Interviewer: The target is a TniQ family protein from Arcobacteraceae: MISHVSRFIDLNNRKFIIRPKPEDDELLSSWLVRVARAHLTHTTSFTNMHFKEYKANIIWQRDLDIWCPDSLIKRLSFKSGYSENIIFNMTLRSLEGIIADKITGKTNTPNIRALGNYCHIKTKGGLMYCPECLKEDKIAYFRKIWRLEKHSVCYKHNINLLDRCSNCLTPLTISKSYEEKSFVYCYKCGEKIIS

The starting nanobody, numbered sequentially, is: QVQLVETGGGLVQAGGSLRLSCATSGFIVALFSLGWYRQAPGKERELVASIRVNGSIDYADSVKGRFTISRDNAKNTISLEMNSLKPDDTAVYYCNIIDGYNRAIPNWGQGTQVTVSS

Predicted starting complex, target first:
Amino acid sequence: MISHVSRFIDLNNRKFIIRPKPEDDELLSSWLVRVARAHLTHTTSFTNMHFKEYKANIIWQRDLDIWCPDSLIKRLSFKSGYSENIIFNMTLRSLEGIIADKITGKTNTPNIRALGNYCHIKTKGGLMYCPECLKEDKIAYFRKIWRLEKHSVCYKHNINLLDRCSNCLTPLTISKSYEEKSFVYCYKCGEKIIS
Amino acid sequence: QVQLVETGGGLVQAGGSLRLSCATSGFIVALFSLGWYRQAPGKERELVASIRVNGSIDYADSVKGRFTISRDNAKNTISLEMNSLKPDDTAVYYCNIIDGYNRAIPNWGQGTQVTVSS
């Protein structure tokens, strides 16, 4: 009955064991973080283990929601069992022709807020949220419209979208976590962003 | 700001057809999930058809096979094609933005009256 397990498990060619359903208006980065957290794994470790064809951490060093190449879409479709069209529709590339003529994966895409601190001065973060929406969600997730420059007020709650933790003022970074907590906790100070 | 203007209602005989239209402003319909609601006198407003941002369509059982929701992103409108109308379809019809739980935002248009006579 006791078997000798001498084989190393190769996660690179395996489907995700837990496959959270994407919401129809959800950012790809939000969904992928939820997948990693459902496996009780830090986001960057999770993607490094599952996507070894990419240099370590590269998926999160770029703006995944804009950058996501077709090859990664195919891999995510295989891993999750959701169609390529479902994966693509979570990207901001799916908004080409609607919010901008071309969405090329560069940080200076018209009508999309830049995520990173690639400049020396940062006045606003590029990922915004409505704390009331996150509080109402059965499972909290970040919406594609929260990345759009022209959407600064929550259409549902009529409050300004926030770009940072209200406690320590650290801008959001969706791929980081405070210990093993979900992304509704500030990765730096550990306080809830939805209080 | 979000504005919703419903048109196309009227008086029609049972078995007839109507096409409702929802002109929108203050948002791009392609970016949102939308639905048609109806409210009969003395009753709660109910969702009868929805179209998700990903294109998925759902209907209430009472209208399935008779109603067709559609979206025109170029005109920034949504429509409800209603066939084989019954007296029970008599109501004021409204369009609105909906969330992932089919809950409408609190900003409603005037609606359009549909009256189906027997």

Designer: Every structure and every change in binding here is predicted rather than measured.

Interviewer: Is the first trial, I28F, R52H, D99Q and Y101E, likely to hurt the interaction with the target?

Designer: Yes, it likely hurts badly. The binder no longer settles into a reliable pose. Its Arg52 and Asp99 give up the charges that pair with target Asp24 and Lys156, and glutamate replaces Tyr101 beside target Asp137 and Lys138. Any of these could matter, as could Phe28. The starting design remains the parent.

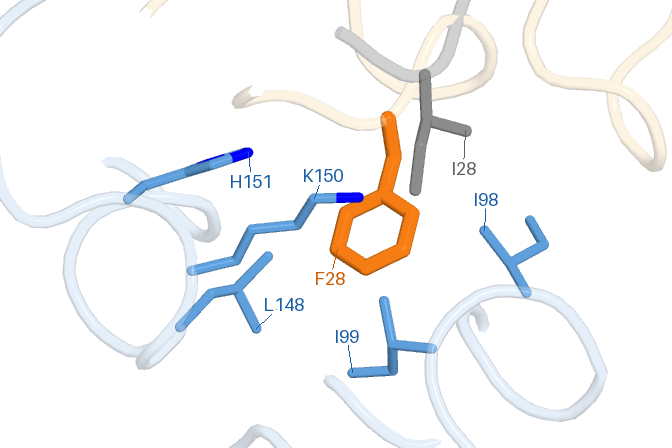
I28F near target Ile98, Ile99 and Leu148, with the old side chain gray, the new one orange and target residues blue. Here and below, any dashes link polar atoms that lie close in one sampled model; the text goes by what most predictions agree on, which may be fewer bonds.

Interviewer: Is F32Y harmful or helpful to the complex?

Designer: Neither; it is predicted to be roughly neutral and is not kept. In CDR1, tyrosine preserves the packing against target Ile145 and Tyr155 and adds a hydrogen bond to His151. Other contacts rearrange, with binder Ile97 leaving Tyr155, so gains and losses may cancel.

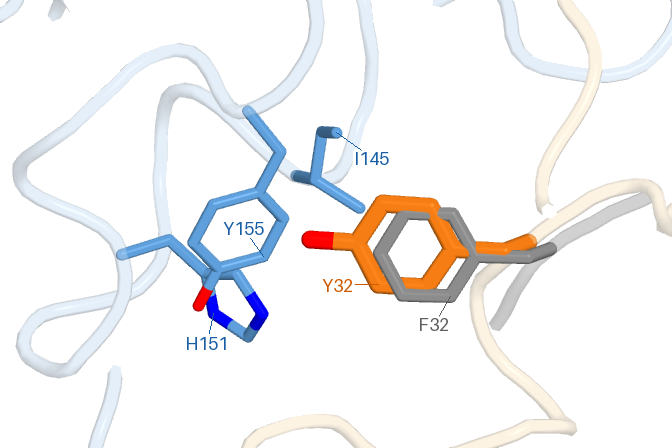
F32Y with target Ile145, His151 and Tyr155.

Interviewer: Does V53L weaken or strengthen the binder's grip?

Designer: The predicted grip is essentially unchanged. Both side chains rest against target Asp24 and Asp25 from CDR2, and extra hydrocarbon probably offers little to an acidic loop. Valine stays.

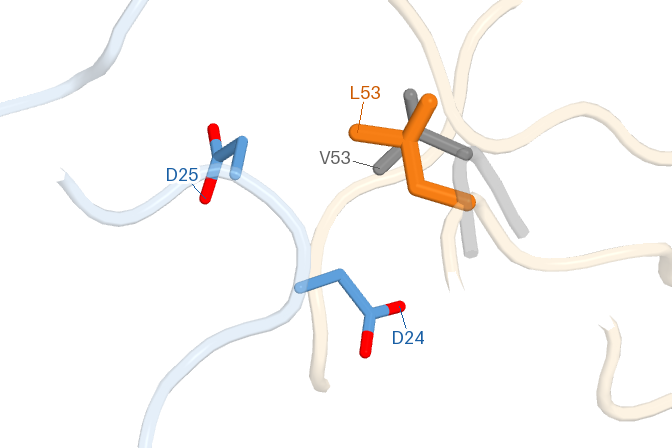
V53L with target Asp24 and Asp25.

Interviewer: Are I28T, Y101Q, I105V and P106G together likely to hurt?

Designer: Yes, they likely do, so they are dropped. In CDR3, Gln101 loses the tyrosine's packing on target Asp137 and Lys138 and its hydrogen bond to the Lys138 backbone. Val105 still meets target Tyr155 and Lys156, while positions 28 and 106 only graze the target to begin with. Losing the tyrosine is a plausible cause, though glycine may also loosen the loop.

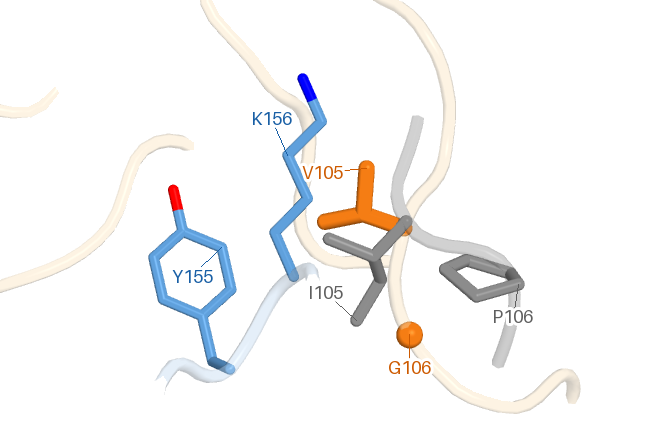
I105V and P106G with target Tyr155 and Lys156.

Interviewer: Is combining I28F, F32I, S33N and R52K harmful or helpful?

Designer: Helpful, by prediction, and this becomes the parent. Where Ile28 only brushes target Ile98, Phe28 lies against the hydrophobic Ile99 and Leu148. The smaller Ile32 keeps target Tyr155 but releases Ile145. Asn33 loses serine's hydrogen bond to target Asp24, while Lys52 preserves the salt bridge there. Binder Leu31 also gains target Lys144 and Leu148, and binder Asn54 forms a backbone hydrogen bond with Asp24. This trial alone cannot divide the credit.

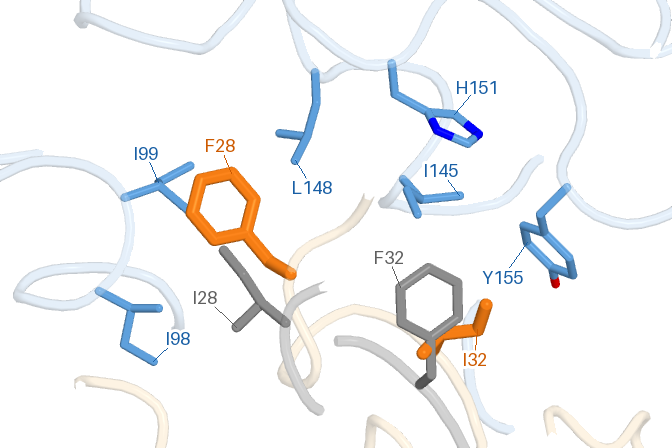
F32I and I28F with target Ile99, Ile145, Leu148 and Tyr155.

Interviewer: Do L31A, I32Y, V53I and Y101R weaken or strengthen the grip?

Designer: They are predicted to weaken it greatly, leaving no dependable pose, and are discarded. The parent's Leu31 nestles among target Leu95, Lys144, Ile145 and Leu148, a space alanine could hardly fill. Arg101 would also bring positive charge near target Lys138. Neither explanation is tested separately.

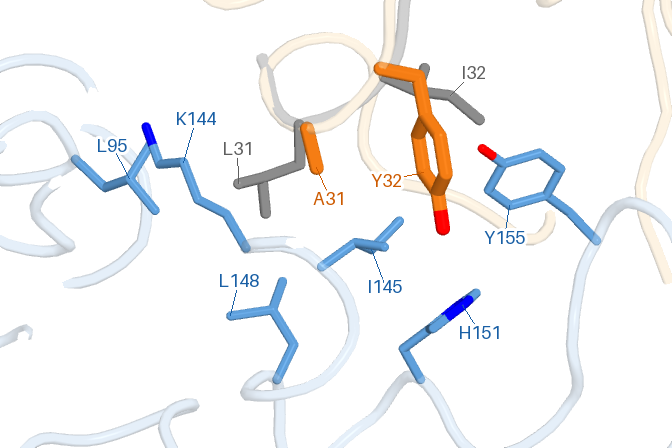
L31A and I32Y laid onto the parent's pose, with target Leu95, Ile145, Leu148 and Tyr155.

Interviewer: Is F28M likely to hurt the interaction?

Designer: Yes, it likely hurts a great deal, so Phe28 stays. Methionine touches target Ile98 and Ile99 but misses Leu148. Binder Ala30 also loses target Ile98, and binder Leu31 loses Lys144. Hydrophobicity alone seems insufficient here: the broad, rigid ring may help seat the surrounding CDR1 residues.

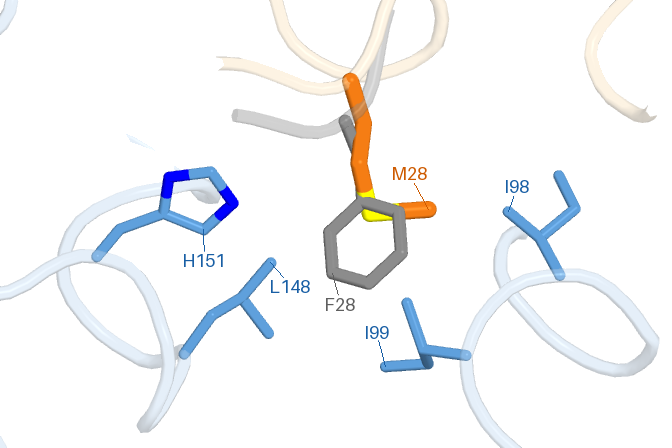
F28M with target Ile98, Ile99 and Leu148.

Interviewer: Is I32F, restoring the original residue, harmful or helpful?

Designer: Harmful in the prediction, so Ile32 stays. The ring reaches target Ile145 and His151 as well as Tyr155, but the pose shifts. Binder Phe28 picks up target Asn111, Lys150 and His151, while binder Leu31 loses Lys144, Ile145 and Leu148. With phenylalanine at 28, the smaller residue at 32 apparently lets Leu31 sit better.

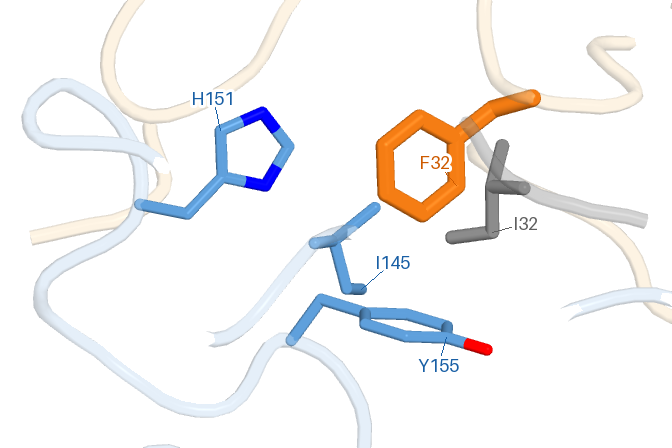
I32F with target Ile145, His151 and Tyr155.

Interviewer: Does K52H weaken or strengthen the grip?

Designer: It weakens the predicted grip. Histidine still touches target Asp24, but offers a hydrogen bond in place of lysine's salt bridge. Since histidine is mostly uncharged at neutral pH, this suggests the aspartate prefers a positive partner. Lysine is retained.

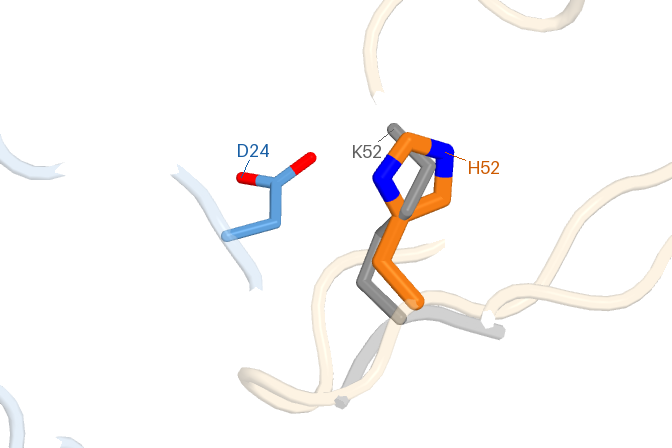
K52H with target Asp24.

Interviewer: Are F28T, I32F, K52R and V53I together likely to hurt?

Designer: Yes, the expected loss is large, and the parent stands. Thr28 merely skims target Ile98 and His151, giving up the ring's hold on Ile99 and Leu148. Phe32 adds target Ile145, Arg52 keeps the Asp24 salt bridge, and Ile53 still meets Asp25, but binder Asn54 loses its hydrogen bonds to Asp24. Both the CDR1 and CDR2 footholds seem to suffer.

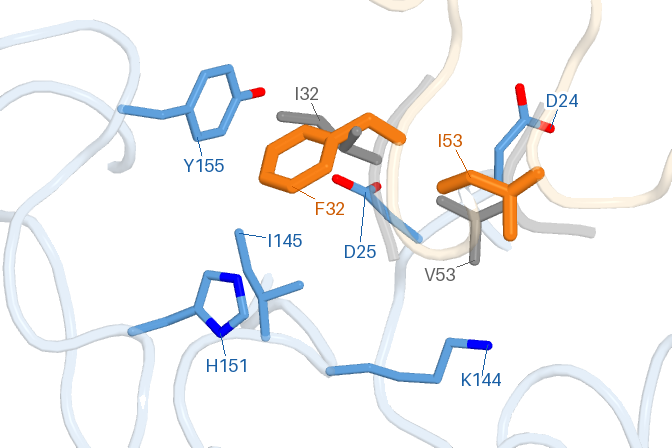
I32F and V53I with target Asp24, Asp25, Ile145 and Tyr155.

Interviewer: Is the set G26T, F28R, L31F and I105F harmful or helpful?

Designer: It is predicted to be very harmful, with no convincing pose, and is set aside. Arg28 would put a charge against target Ile99 and Leu148, and Phe31 might crowd the space leucine fills. Positions 26 and 105 also grow, near target His151 and Lys156 respectively, so the cause is uncertain.

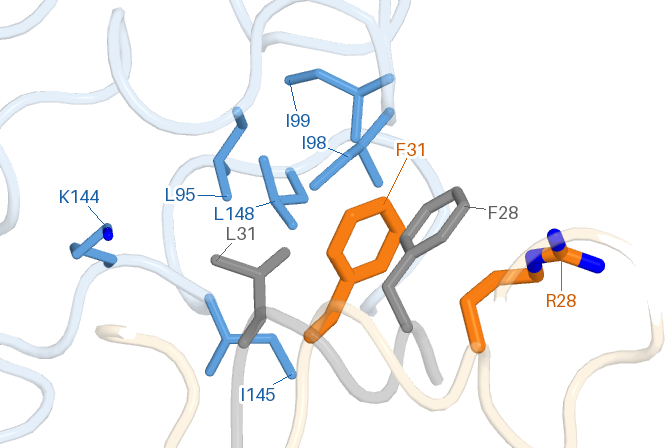
L31F and F28R with target Leu95, Ile99, Ile145 and Leu148.

Interviewer: Does N54G weaken or strengthen the grip?

Designer: It weakens it in the model, so Asn54 stays. The asparagine packs against target Asp24 and hydrogen-bonds to it, including backbone to backbone. Glycine only brushes target Asp24 and Asn89, and binder Phe28 slips off Leu148. Those bonds may steady the wider interface.

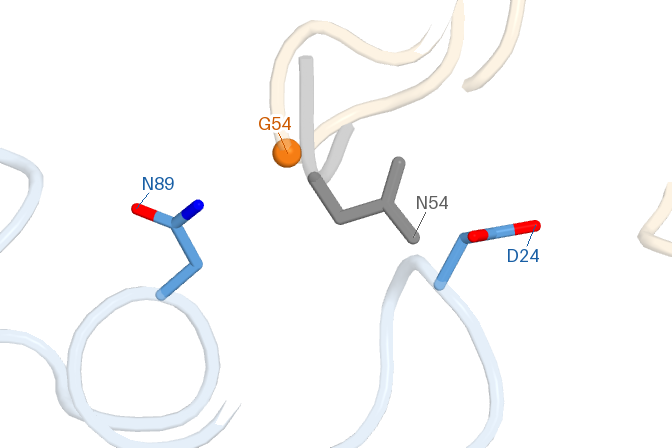
N54G with target Asp24 and Asn89.

Interviewer: Is N54R likely to hurt the interaction?

Designer: Yes, it likely does, and it is not kept. Arginine forms a salt bridge with target Asp24, but the asparagine's hydrogen bonds go and the pose moves. Binder Lys52 loses its packing on Asp24, and binder Leu31 leaves target Lys144 and Leu148. A compact polar fit seems more valuable here than another charge.

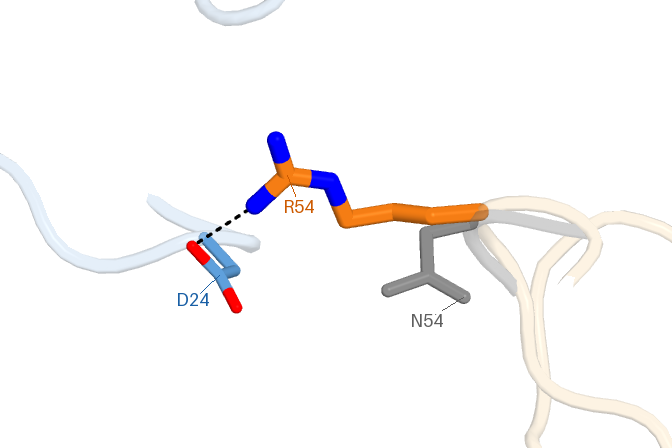
N54R with target Asp24, the parent laid onto the new pose.

Interviewer: Are L31N, V53L, N54V and I97M harmful or helpful together?

Designer: Very harmful, by prediction; no trustworthy pose emerges, and the parent is unchanged. Asn31 would bring a polar amide into a largely hydrophobic patch, while Val54 has no side-chain group to hydrogen-bond with target Asp24. V53L is neutral alone in the starting design, and the effect of Met97 near target Tyr155 is unresolved.

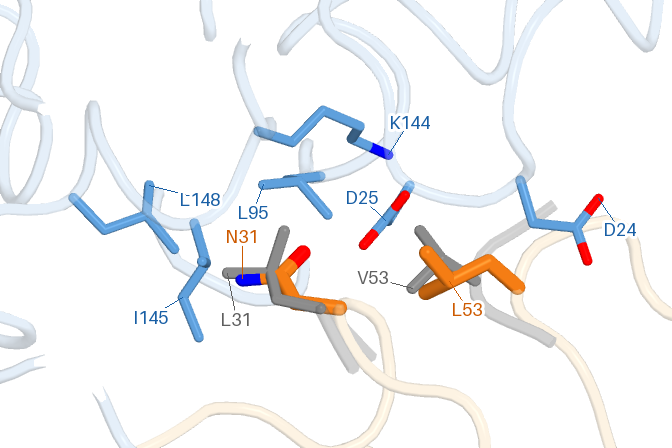
L31N and V53L with target Asp24, Asp25, Leu95 and Leu148.

Interviewer: Do I32H, K52S, I97M and Y101H weaken or strengthen the grip?

Designer: They weaken the predicted grip severely, leaving the pose uncertain, and none is kept. Serine cannot form the salt bridge to target Asp24. The other mutations replace both isoleucines resting on target Tyr155 and the tyrosine on target Lys138, so several supports change at once.

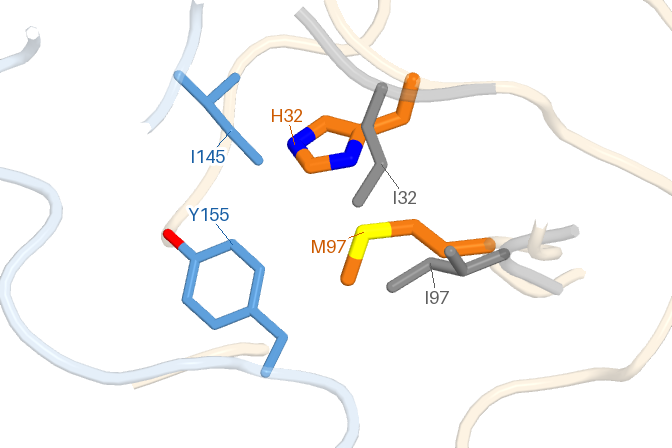
I32H and I97M with target Ile145 and Tyr155.

Interviewer: Is F27L likely to hurt the interaction?

Designer: No, it should actually help, and it gives the new parent. Phe27 in CDR1 has no lasting contact with the target, whereas leucine packs against target Tyr155, which binder Ile32 and Ile97 also touch. The smaller, branched side chain probably fits where the ring does not.

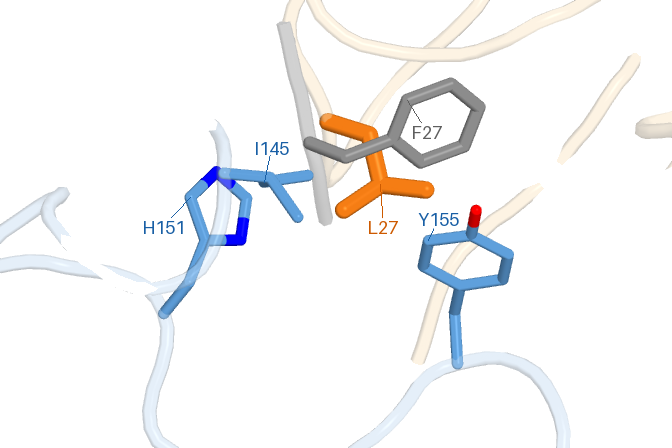
F27L with target Ile145, His151 and Tyr155.

Interviewer: Is G100R harmful or helpful?

Designer: Strongly harmful in the prediction, so glycine stays. Gly100 in CDR3 only grazes target Asp24. Arginine reaches target Glu23 and forms a salt bridge, but binder Asp99 loses its own with target Lys156. The loop may need glycine's flexibility, though that exchange alone hardly explains so large a loss.

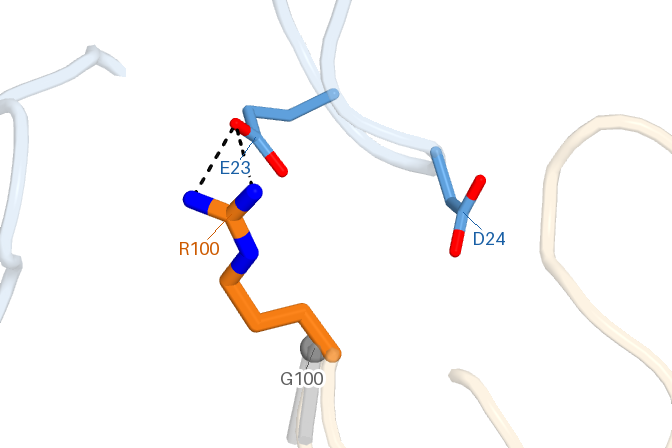
G100R with target Glu23 and Asp24.

Interviewer: Does L27R weaken or strengthen the grip?

Designer: It is predicted to weaken it, so leucine stays. Arginine abandons target Tyr155 and only skims Ile98, while binder Phe28 trades target Ile99 for Ile145. A long, charged side chain seems less suited to this spot than a compact hydrophobic one.

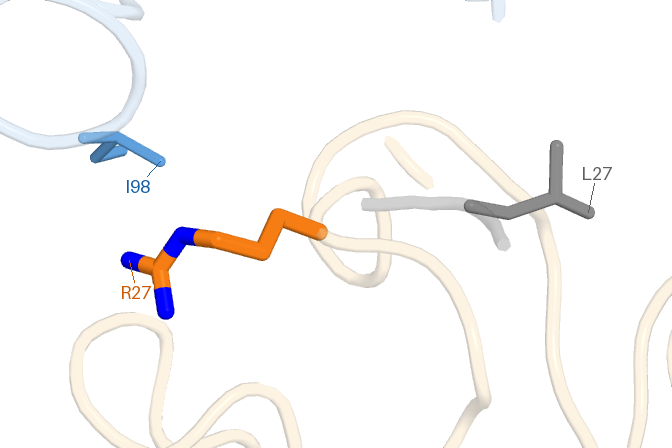
L27R with target Ile98, the parent laid onto the new pose.

Interviewer: Which design comes out best overall?

Designer: The one carrying F27L, I28F, F32I, S33N and R52K, which is predicted to be far better than the start and has a confidently modelled interface: QVQLVETGGGLVQAGGSLRLSCATSGLFVALINLGWYRQAPGKERELVASIKVNGSIDYADSVKGRFTISRDNAKNTISLEMNSLKPDDTAVYYCNIIDGYNRAIPNWGQGTQVTVSS

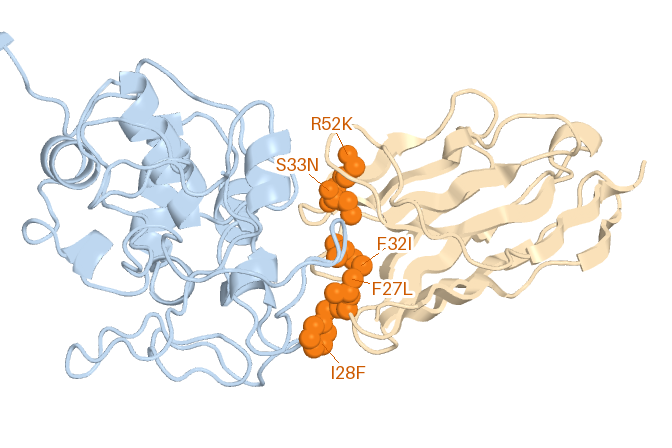
The final complex, with the target pale blue, the binder pale orange and side chains that differ from the start as orange spheres.

Interviewer: What does this target want from a binder?

Designer: The predictions favor a closely fitted hydrophobic CDR1: an aromatic ring at 28 against target Ile99 and Leu148, and branched aliphatic residues at 27 and 32 against target Tyr155. Binder Leu31 sits among target Leu95, Lys144, Ile145 and Leu148, although it is never mutated alone.

In CDR2, they favor a positive charge at 52 and a hydrogen-bonding asparagine at 54, both facing target Asp24. In CDR3, they favor keeping Gly100 and, less certainly, Asp99 paired with target Lys156 and Tyr101 against target Lys138.

They argue against replacing the ring at 28, pairing it with another at 32, or removing the charge at 52. They also disfavor arginine at 27, 54 or 100, even where it forms a new salt bridge, since an added contact can come at the expense of existing ones.